The target is a DUF2218 domain-containing protein from an unclassified Marinobacter.

Target sequence: MKKESPPVKTLQTIVAIEQPSLLLNRLCKHFRHKVPAEWDEHQGRVEFKPGLCLLTAEGNRLHILLEAETDSALESLKMILDIHIQRMARKEELELTWESAPT

Starting nanobody, numbered sequentially along the chain: EVQLAESGGGLVEPGGSLRLSCAASGRDFELYRLGWGRQAPGKQRELVATIIYSGFTEYVDSVKGRFTISRDNAKNTVYLQMNSLKPEDTAVYYCNAAALWSASEDDDSWGQGTQVTVSS

The two are predicted to dock like this:
């Protein structure tokens, strides 16, 4: 019987924005220069060293799910996304609220 | 390019305290994990405490409850408060900076080190 890896820890947030696919494209295009990334106009997957970032654009919302093995790695992912979303959404007042995600 | 300059080392008796400081220079420090490592004689260098821009910290078990890392983001300075020092804490302490998204390919930046000696 194969022993499973420890459960991943998660954080998620929703960015309210008029053009979520545009933000998704900007983020994934930027990160692809640094790490593996694949995306289309509705979904994105970015494989950072600390863990995984999944993006989903729908309506006027961009959903972001972060997955990592440790709290430290999750905090690193959160910091990466907070900084880059603020820069690329071009909104000074955008603040993200991160929550644990259901598994 | 990141440059790091440590200060605050010295000789202290067991049970004593020291506070180390590290001035960092460079760009985009909010994207770096800052930290402290140490190298005891005859041993490999080990990270003992880290902190990211949001204030989230991590410690190795051997220093938990005795060491406190903090950072002043306005001054790009990181501190290590070391309390209840033991002879086994004797080492050269190095300031460290590492990019958040890249661990194995990035060159960590390390300072030149400051000696901490815990002896009666």
């Amino acid at each position: 019987m194969k022993k499973e890896s420890p459960p991943v820890k998660t954080l998620q947030t929703i960015v309210a924005i008029e053009q979520p696919s545009l933000l998704l494209n900007r983020l994934c295009k930027h990160f692809r220069h640094k790490v593996p990334a694949e995306w289309d106009e509705h979904q994105g997957r970015v494989e950072f060293k600390p863990g995984l970032c999944l993006l989903t654009a729908e309506g006027n919302r961009l959903h972001i799910l972060l997955e990592a093995e440790t709290d430290s790695a999750l905090e690193s992912l959160k910091m990466i996304l907070d900084i880059h979303i603020q820069r690329m959404a071009r909104k000074e007042e955008l603040e993200l609220t991160w929550e644990s995600a259901p598994t | 390019e990141v440059q790091l300059a440590e200060s605050g080392g010295g000789l202290v008796e067991p049970g004593g305290s020291l506070r180390l400081s590290c001035a960092a220079s460079g760009r985009d420090f909010e994207l770096y994990r800052l930290g402290w490592g140490r190298q005891a004689p005859g041993k490999q260098r080990e990270l003992v405490a880290t902190i990211i821009y949001s204030g989230f910290t991590e410690y190795v078990d051997s220093v938990k409850g005795r060491f406190t890392i903090s950072r002043d983001n306005a001054k790009n300075t990181v501190y290590l408060q070391m309390n209840s020092l033991k002879p086994e804490d004797t080492a050269v302490y190095y300031c460290n900076a590492a990019a958040l998204w890249s661990a194995s390919e990035d060159d960590d930046s390390w300072g030149q080190g400051t000696q901490v000696t815990v002896s009666s």

Every structure and outcome described here was predicted, and none was measured.

The first candidate carried the swaps D28S and W101S and ranked lower than the starting nanobody, which remained the template, the best design so far. In CDR1, Asp28 had formed a salt bridge with target Arg87. In CDR3, Trp101 had rested against target Lys34 and Phe48 and shared a backbone hydrogen bond with Lys49. Serine offers neither charge nor bulk, and the variant could not be placed reliably, though either swap might have been responsible.

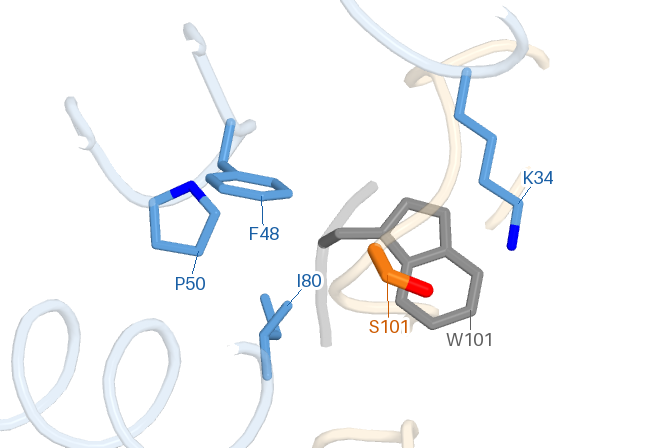
W101S beside target Lys34, Phe48, Pro50 and Ile80, with the old side chain gray, the new one orange and target residues blue. Each close-up shows one of several predicted models, with close polar atoms joined by dashes; some don't hold up in repeat predictions, and the text doesn't count them.

Computed binding went down with I52V and E58Y, both in CDR2. Ile52 had leaned on target Glu75, and Glu58 had hydrogen-bonded to Ser72 of the same target helix. The binding geometry became uncertain, so poorer packing by the shorter valine and a misfit of the tyrosine ring were only possibilities.

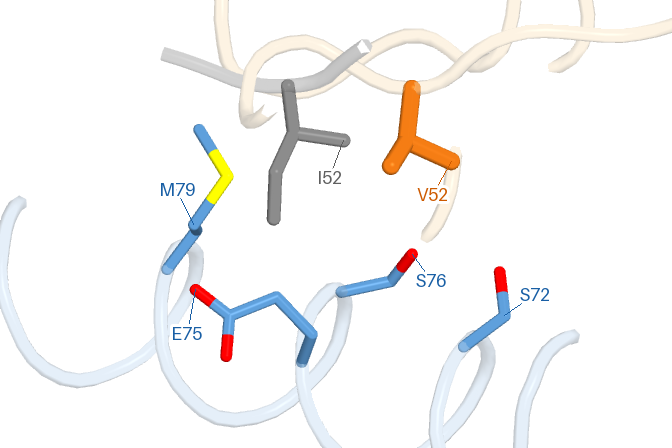
I52V with target Ser72, Glu75, Ser76 and Met79.

E58R alone was predicted to impair binding. It replaced the carboxylate that had bonded to target Ser72 with a longer, positive side chain. No dependable complex emerged, suggesting that arginine's length or charge suited this spot poorly.

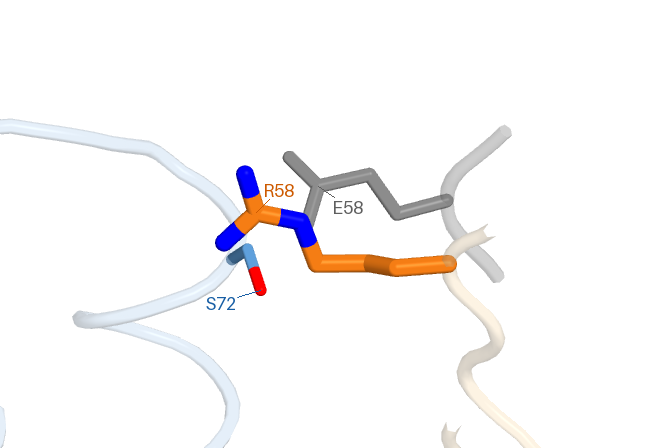
E58R next to target Ser72.

The candidate combining L31Q and I52V ranked lower. Leu31 of CDR1 had lain against target Ile83 and His84, and the variant had no well-defined placement. A polar amide may be a poor partner for that patch, but the simultaneous trimming of binder Ile52 clouded the cause.

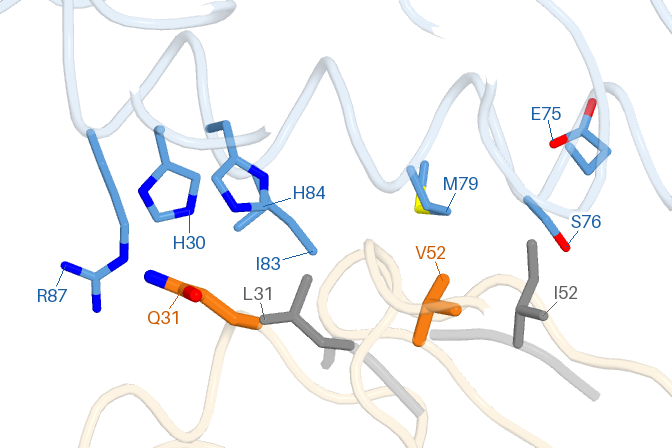
L31Q and I52V with target residues including Glu75, Met79, Ile83 and His84.

With F56M and S102D, predicted affinity was lower. The CDR2 ring of Phe56 had covered target Asp71, Ser72 and Glu75, whereas Ser102 of CDR3 had only grazed target Lys49. Flexible methionine might cover that helix less well than a flat ring, although the model was too uncertain to show it.

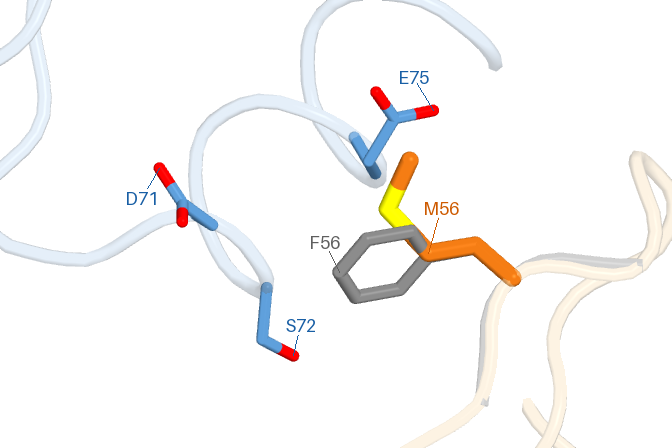
F56M laid onto the earlier design's pose, with target Asp71, Ser72 and Glu75.

S104P was predicted to improve binding, and this candidate became the template. Ser104 of CDR3 had just brushed target Lys49, and the proline made no persistent contact, so the contacts did not explain the gain. Proline restricts the backbone and may have steadied the loop.

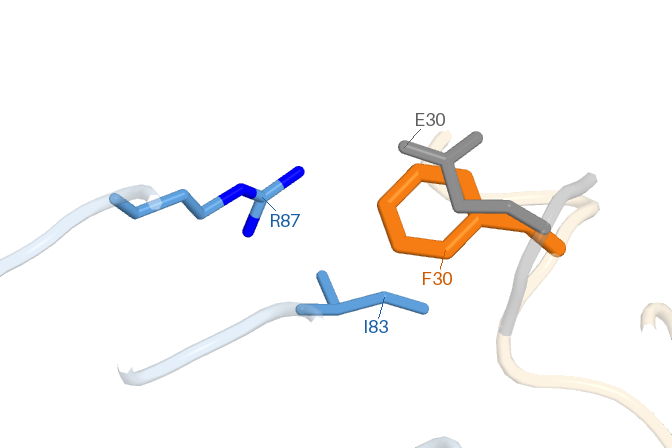
S104P near target Lys49.

D28E with F56L ranked below the new template. Glu28 preserved the salt bridge to target Arg87. Leu56 still met target Ser72 and Glu75 but no longer reached Asp71, while binder Ile52 gained contact with target Met79. Reduced coverage of the helix was a plausible cause, though the longer acid could also have carried a cost.

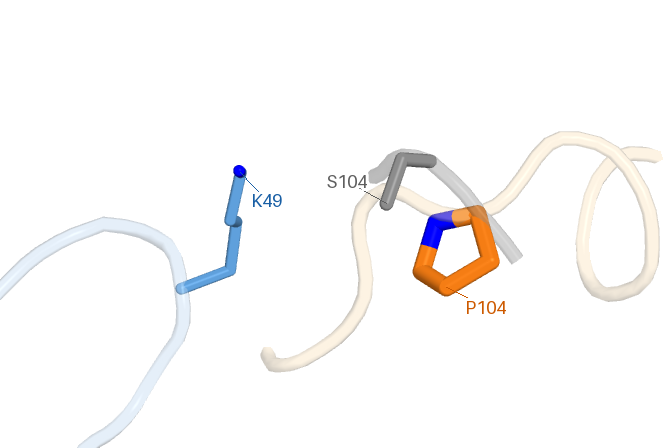
S104P and target Lys49 in close-up.



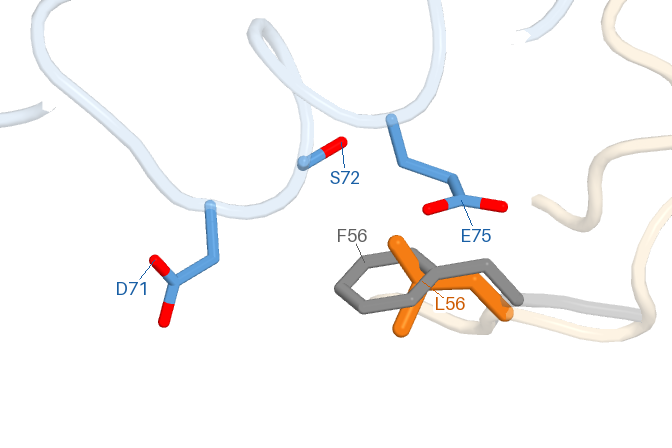
F56L against target Asp71, Ser72 and Glu75.

Pairing D28K with F56Y sent computed binding sharply down. Lysine put a positive charge where Asp28 had paired with target Arg87, and tyrosine added a hydroxyl to the ring lying by target Asp71 and Glu75. Charge repulsion was a reasonable suspect, but there was no trustworthy structure and neither swap was isolated.

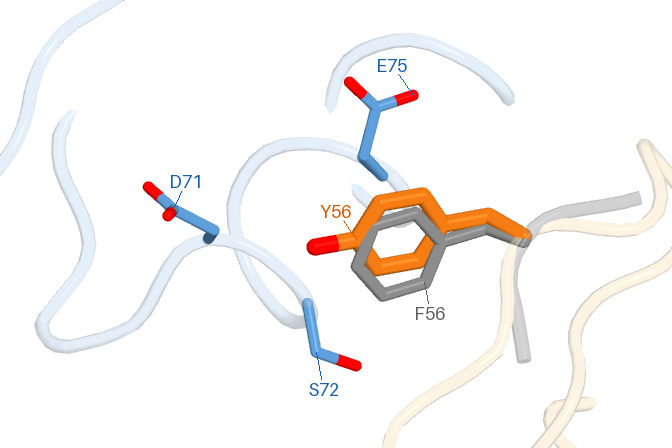
F56Y with target Asp71, Ser72 and Glu75.

I52Y was predicted to be severely damaging. Ile52 had fitted against target Glu75, and with tyrosine there the nanobody found no convincing orientation. The large ring probably crowded the space between CDR2 and the target helix.

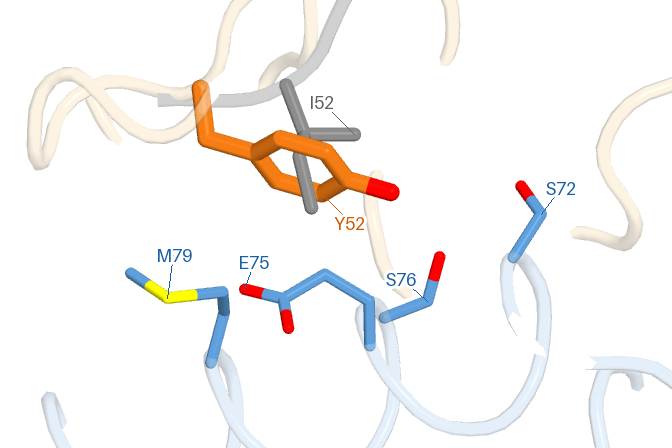
I52Y facing target Ser72, Glu75, Ser76 and Met79.

Y53H and S102Y together raised predicted affinity, and both entered the template. In CDR2, His53 kept the contact that tyrosine had made with target Met79. Where Ser102 had hardly reached the target, Tyr102 lay against its Lys34 and made a backbone hydrogen bond to its Lys49. Binder Ala99 also gained a backbone bond to Lys49, and Trp101 added contacts with target His30 and Phe31. An aromatic ring suits the hydrocarbon stem of lysine, and CDR3 seemed better seated, although the credit belonged to the pair of swaps.

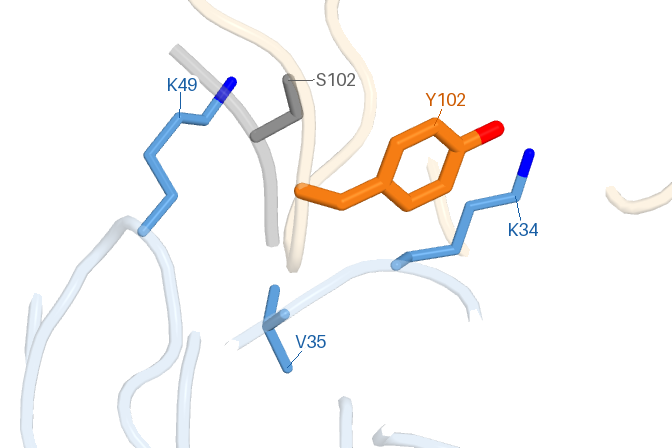
S102Y with target Lys34, Val35 and Lys49.

The candidate bearing F56L and Y102N ranked far lower. It removed the ring over target Asp71, Ser72 and Glu75 along with the ring against target Lys34. Its position on the target was unresolved, perhaps because both CDR2 and CDR3 had lost packing surface.

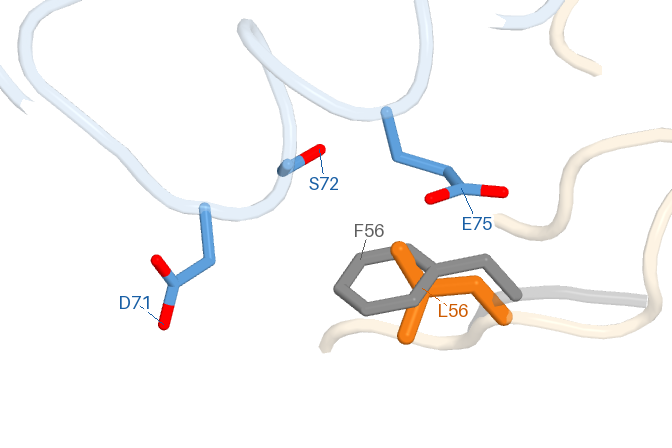
F56L beside target Asp71, Ser72 and Glu75.

Predicted affinity was much lower after W101Y. Trp101 had touched target His30, Phe31, Lys34, Val35, Phe48, Ile80 and His84. Tyrosine kept the backbone bond to target Lys49 and added a hydrogen bond to Lys34, but lost His30, Phe31 and Val35. Binder Ala99 also lost its bond to Lys49. The smaller ring apparently could not fill this largely nonpolar pocket, and the new polar contact did not compensate.

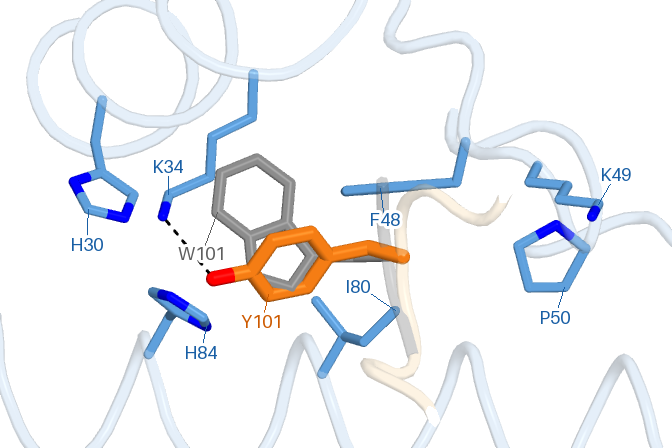
W101Y among target residues including His30, Lys34, Phe48, Ile80 and His84.

E30N with S54N was predicted to impair binding. In CDR1, Asn30 stayed against target Ile83 but lacked the salt bridge that Glu30 had made with Arg87. In CDR2, Asn54 hydrogen-bonded to target Glu75 and pressed on Met79, both of which serine had merely skimmed. The lost charge pair may have outweighed these additions.

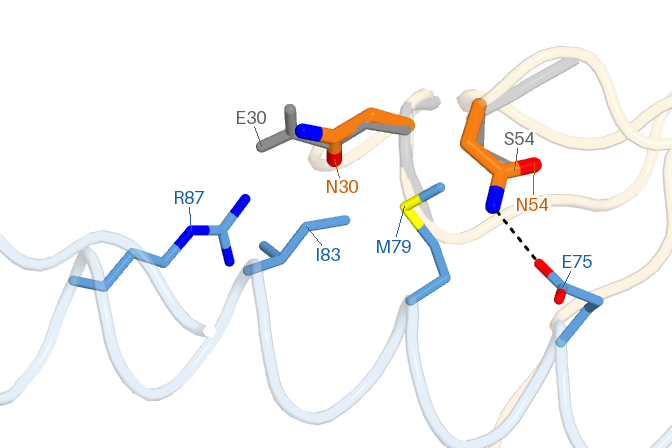
E30N and S54N with target Glu75, Met79, Ile83 and Arg87.

Computed binding went down steeply with F56L and A103L. Ala103 of CDR3 had only a marginal contact with target Lys49, and the variant yielded no reliable complex. Removing the binder's Phe56 ring from the target helix may again have mattered, as may the extra bulk in CDR3.

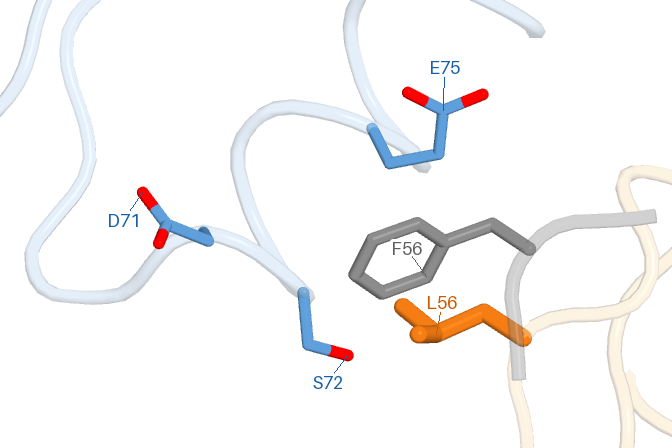
F56L near target Asp71, Ser72 and Glu75.

E58D and A99I were predicted to be advantageous together and were taken into the template. The shorter Asp58 gave up the hydrogen bond to target Ser72 and scarcely touched it, while Ile99 retained alanine's backbone bond to target Lys49. These contacts did not account for the gain. Branched isoleucine might have favored an extended backbone in CDR3.

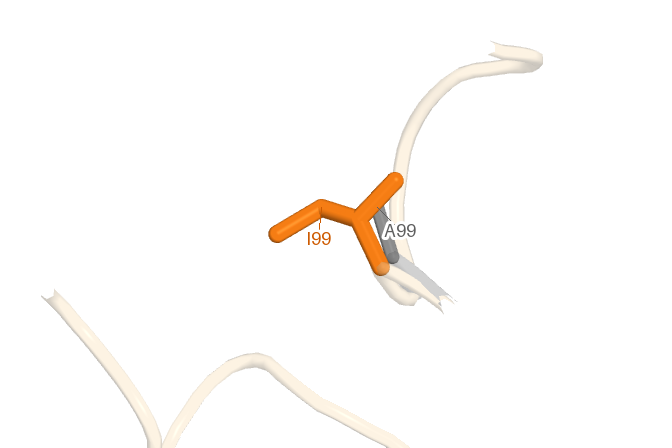
A99I, with no target residue close enough to be drawn.

W101Y, made on this updated template, ranked far lower. Tyrosine again met target Lys34, Phe48, Ile80 and His84 while missing His30, Phe31 and Val35. This time the backbone bonds to target Lys49 from both binder positions 99 and 101 were lost, suggesting that tryptophan's fit also helped align the loop.

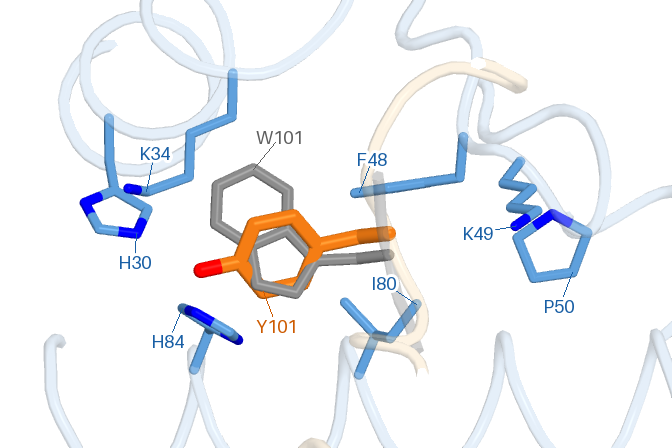
W101Y with target residues including His30, Lys34, Phe48, Lys49 and His84.

The best design overall carried Y53H, E58D, A99I, S102Y and S104P. It ranked far higher than the starting nanobody, and its interface was predicted with moderate confidence.

Final sequence: EVQLAESGGGLVEPGGSLRLSCAASGRDFELYRLGWGRQAPGKQRELVATIIHSGFTDYVDSVKGRFTISRDNAKNTVYLQMNSLKPEDTAVYYCNAAILWYAPEDDDSWGQGTQVTVSS

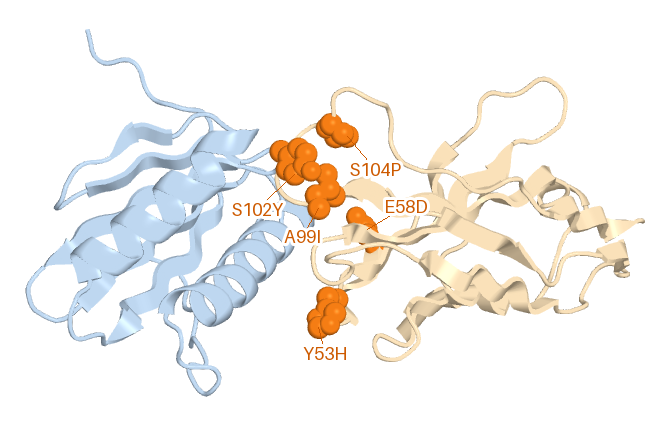
The whole final complex, with the target pale blue, the binder pale orange and side chains that differ from the start as orange spheres.

For this target, the predictions favored a CDR3 anchored by Trp101 in the pocket around target Phe31, Val35, Phe48 and Ile80, with backbone bonds from binder positions 99, 101 and 102 to target Lys49. They also favored proline at 104 and, as part of a paired swap, tyrosine at 102 against target Lys34. Binder Leu100, never varied, covered target Met79 and Ile80.

In CDR1, the preferred pattern was acids at 28 and 30 facing target Arg87, with nonpolar Leu31 against target Ile83 and His84. In CDR2, it was compact Ile52 on target Glu75, a ring at 53 on target Met79, Phe56 across target Asp71, Ser72 and Glu75, and an acid at 58. Single swaps argued against tyrosine at 52 or 101, phenylalanine at 30 and arginine at 58. Replacing Asp28, Leu31 or Phe56 was also disfavored, though that evidence came only from paired swaps.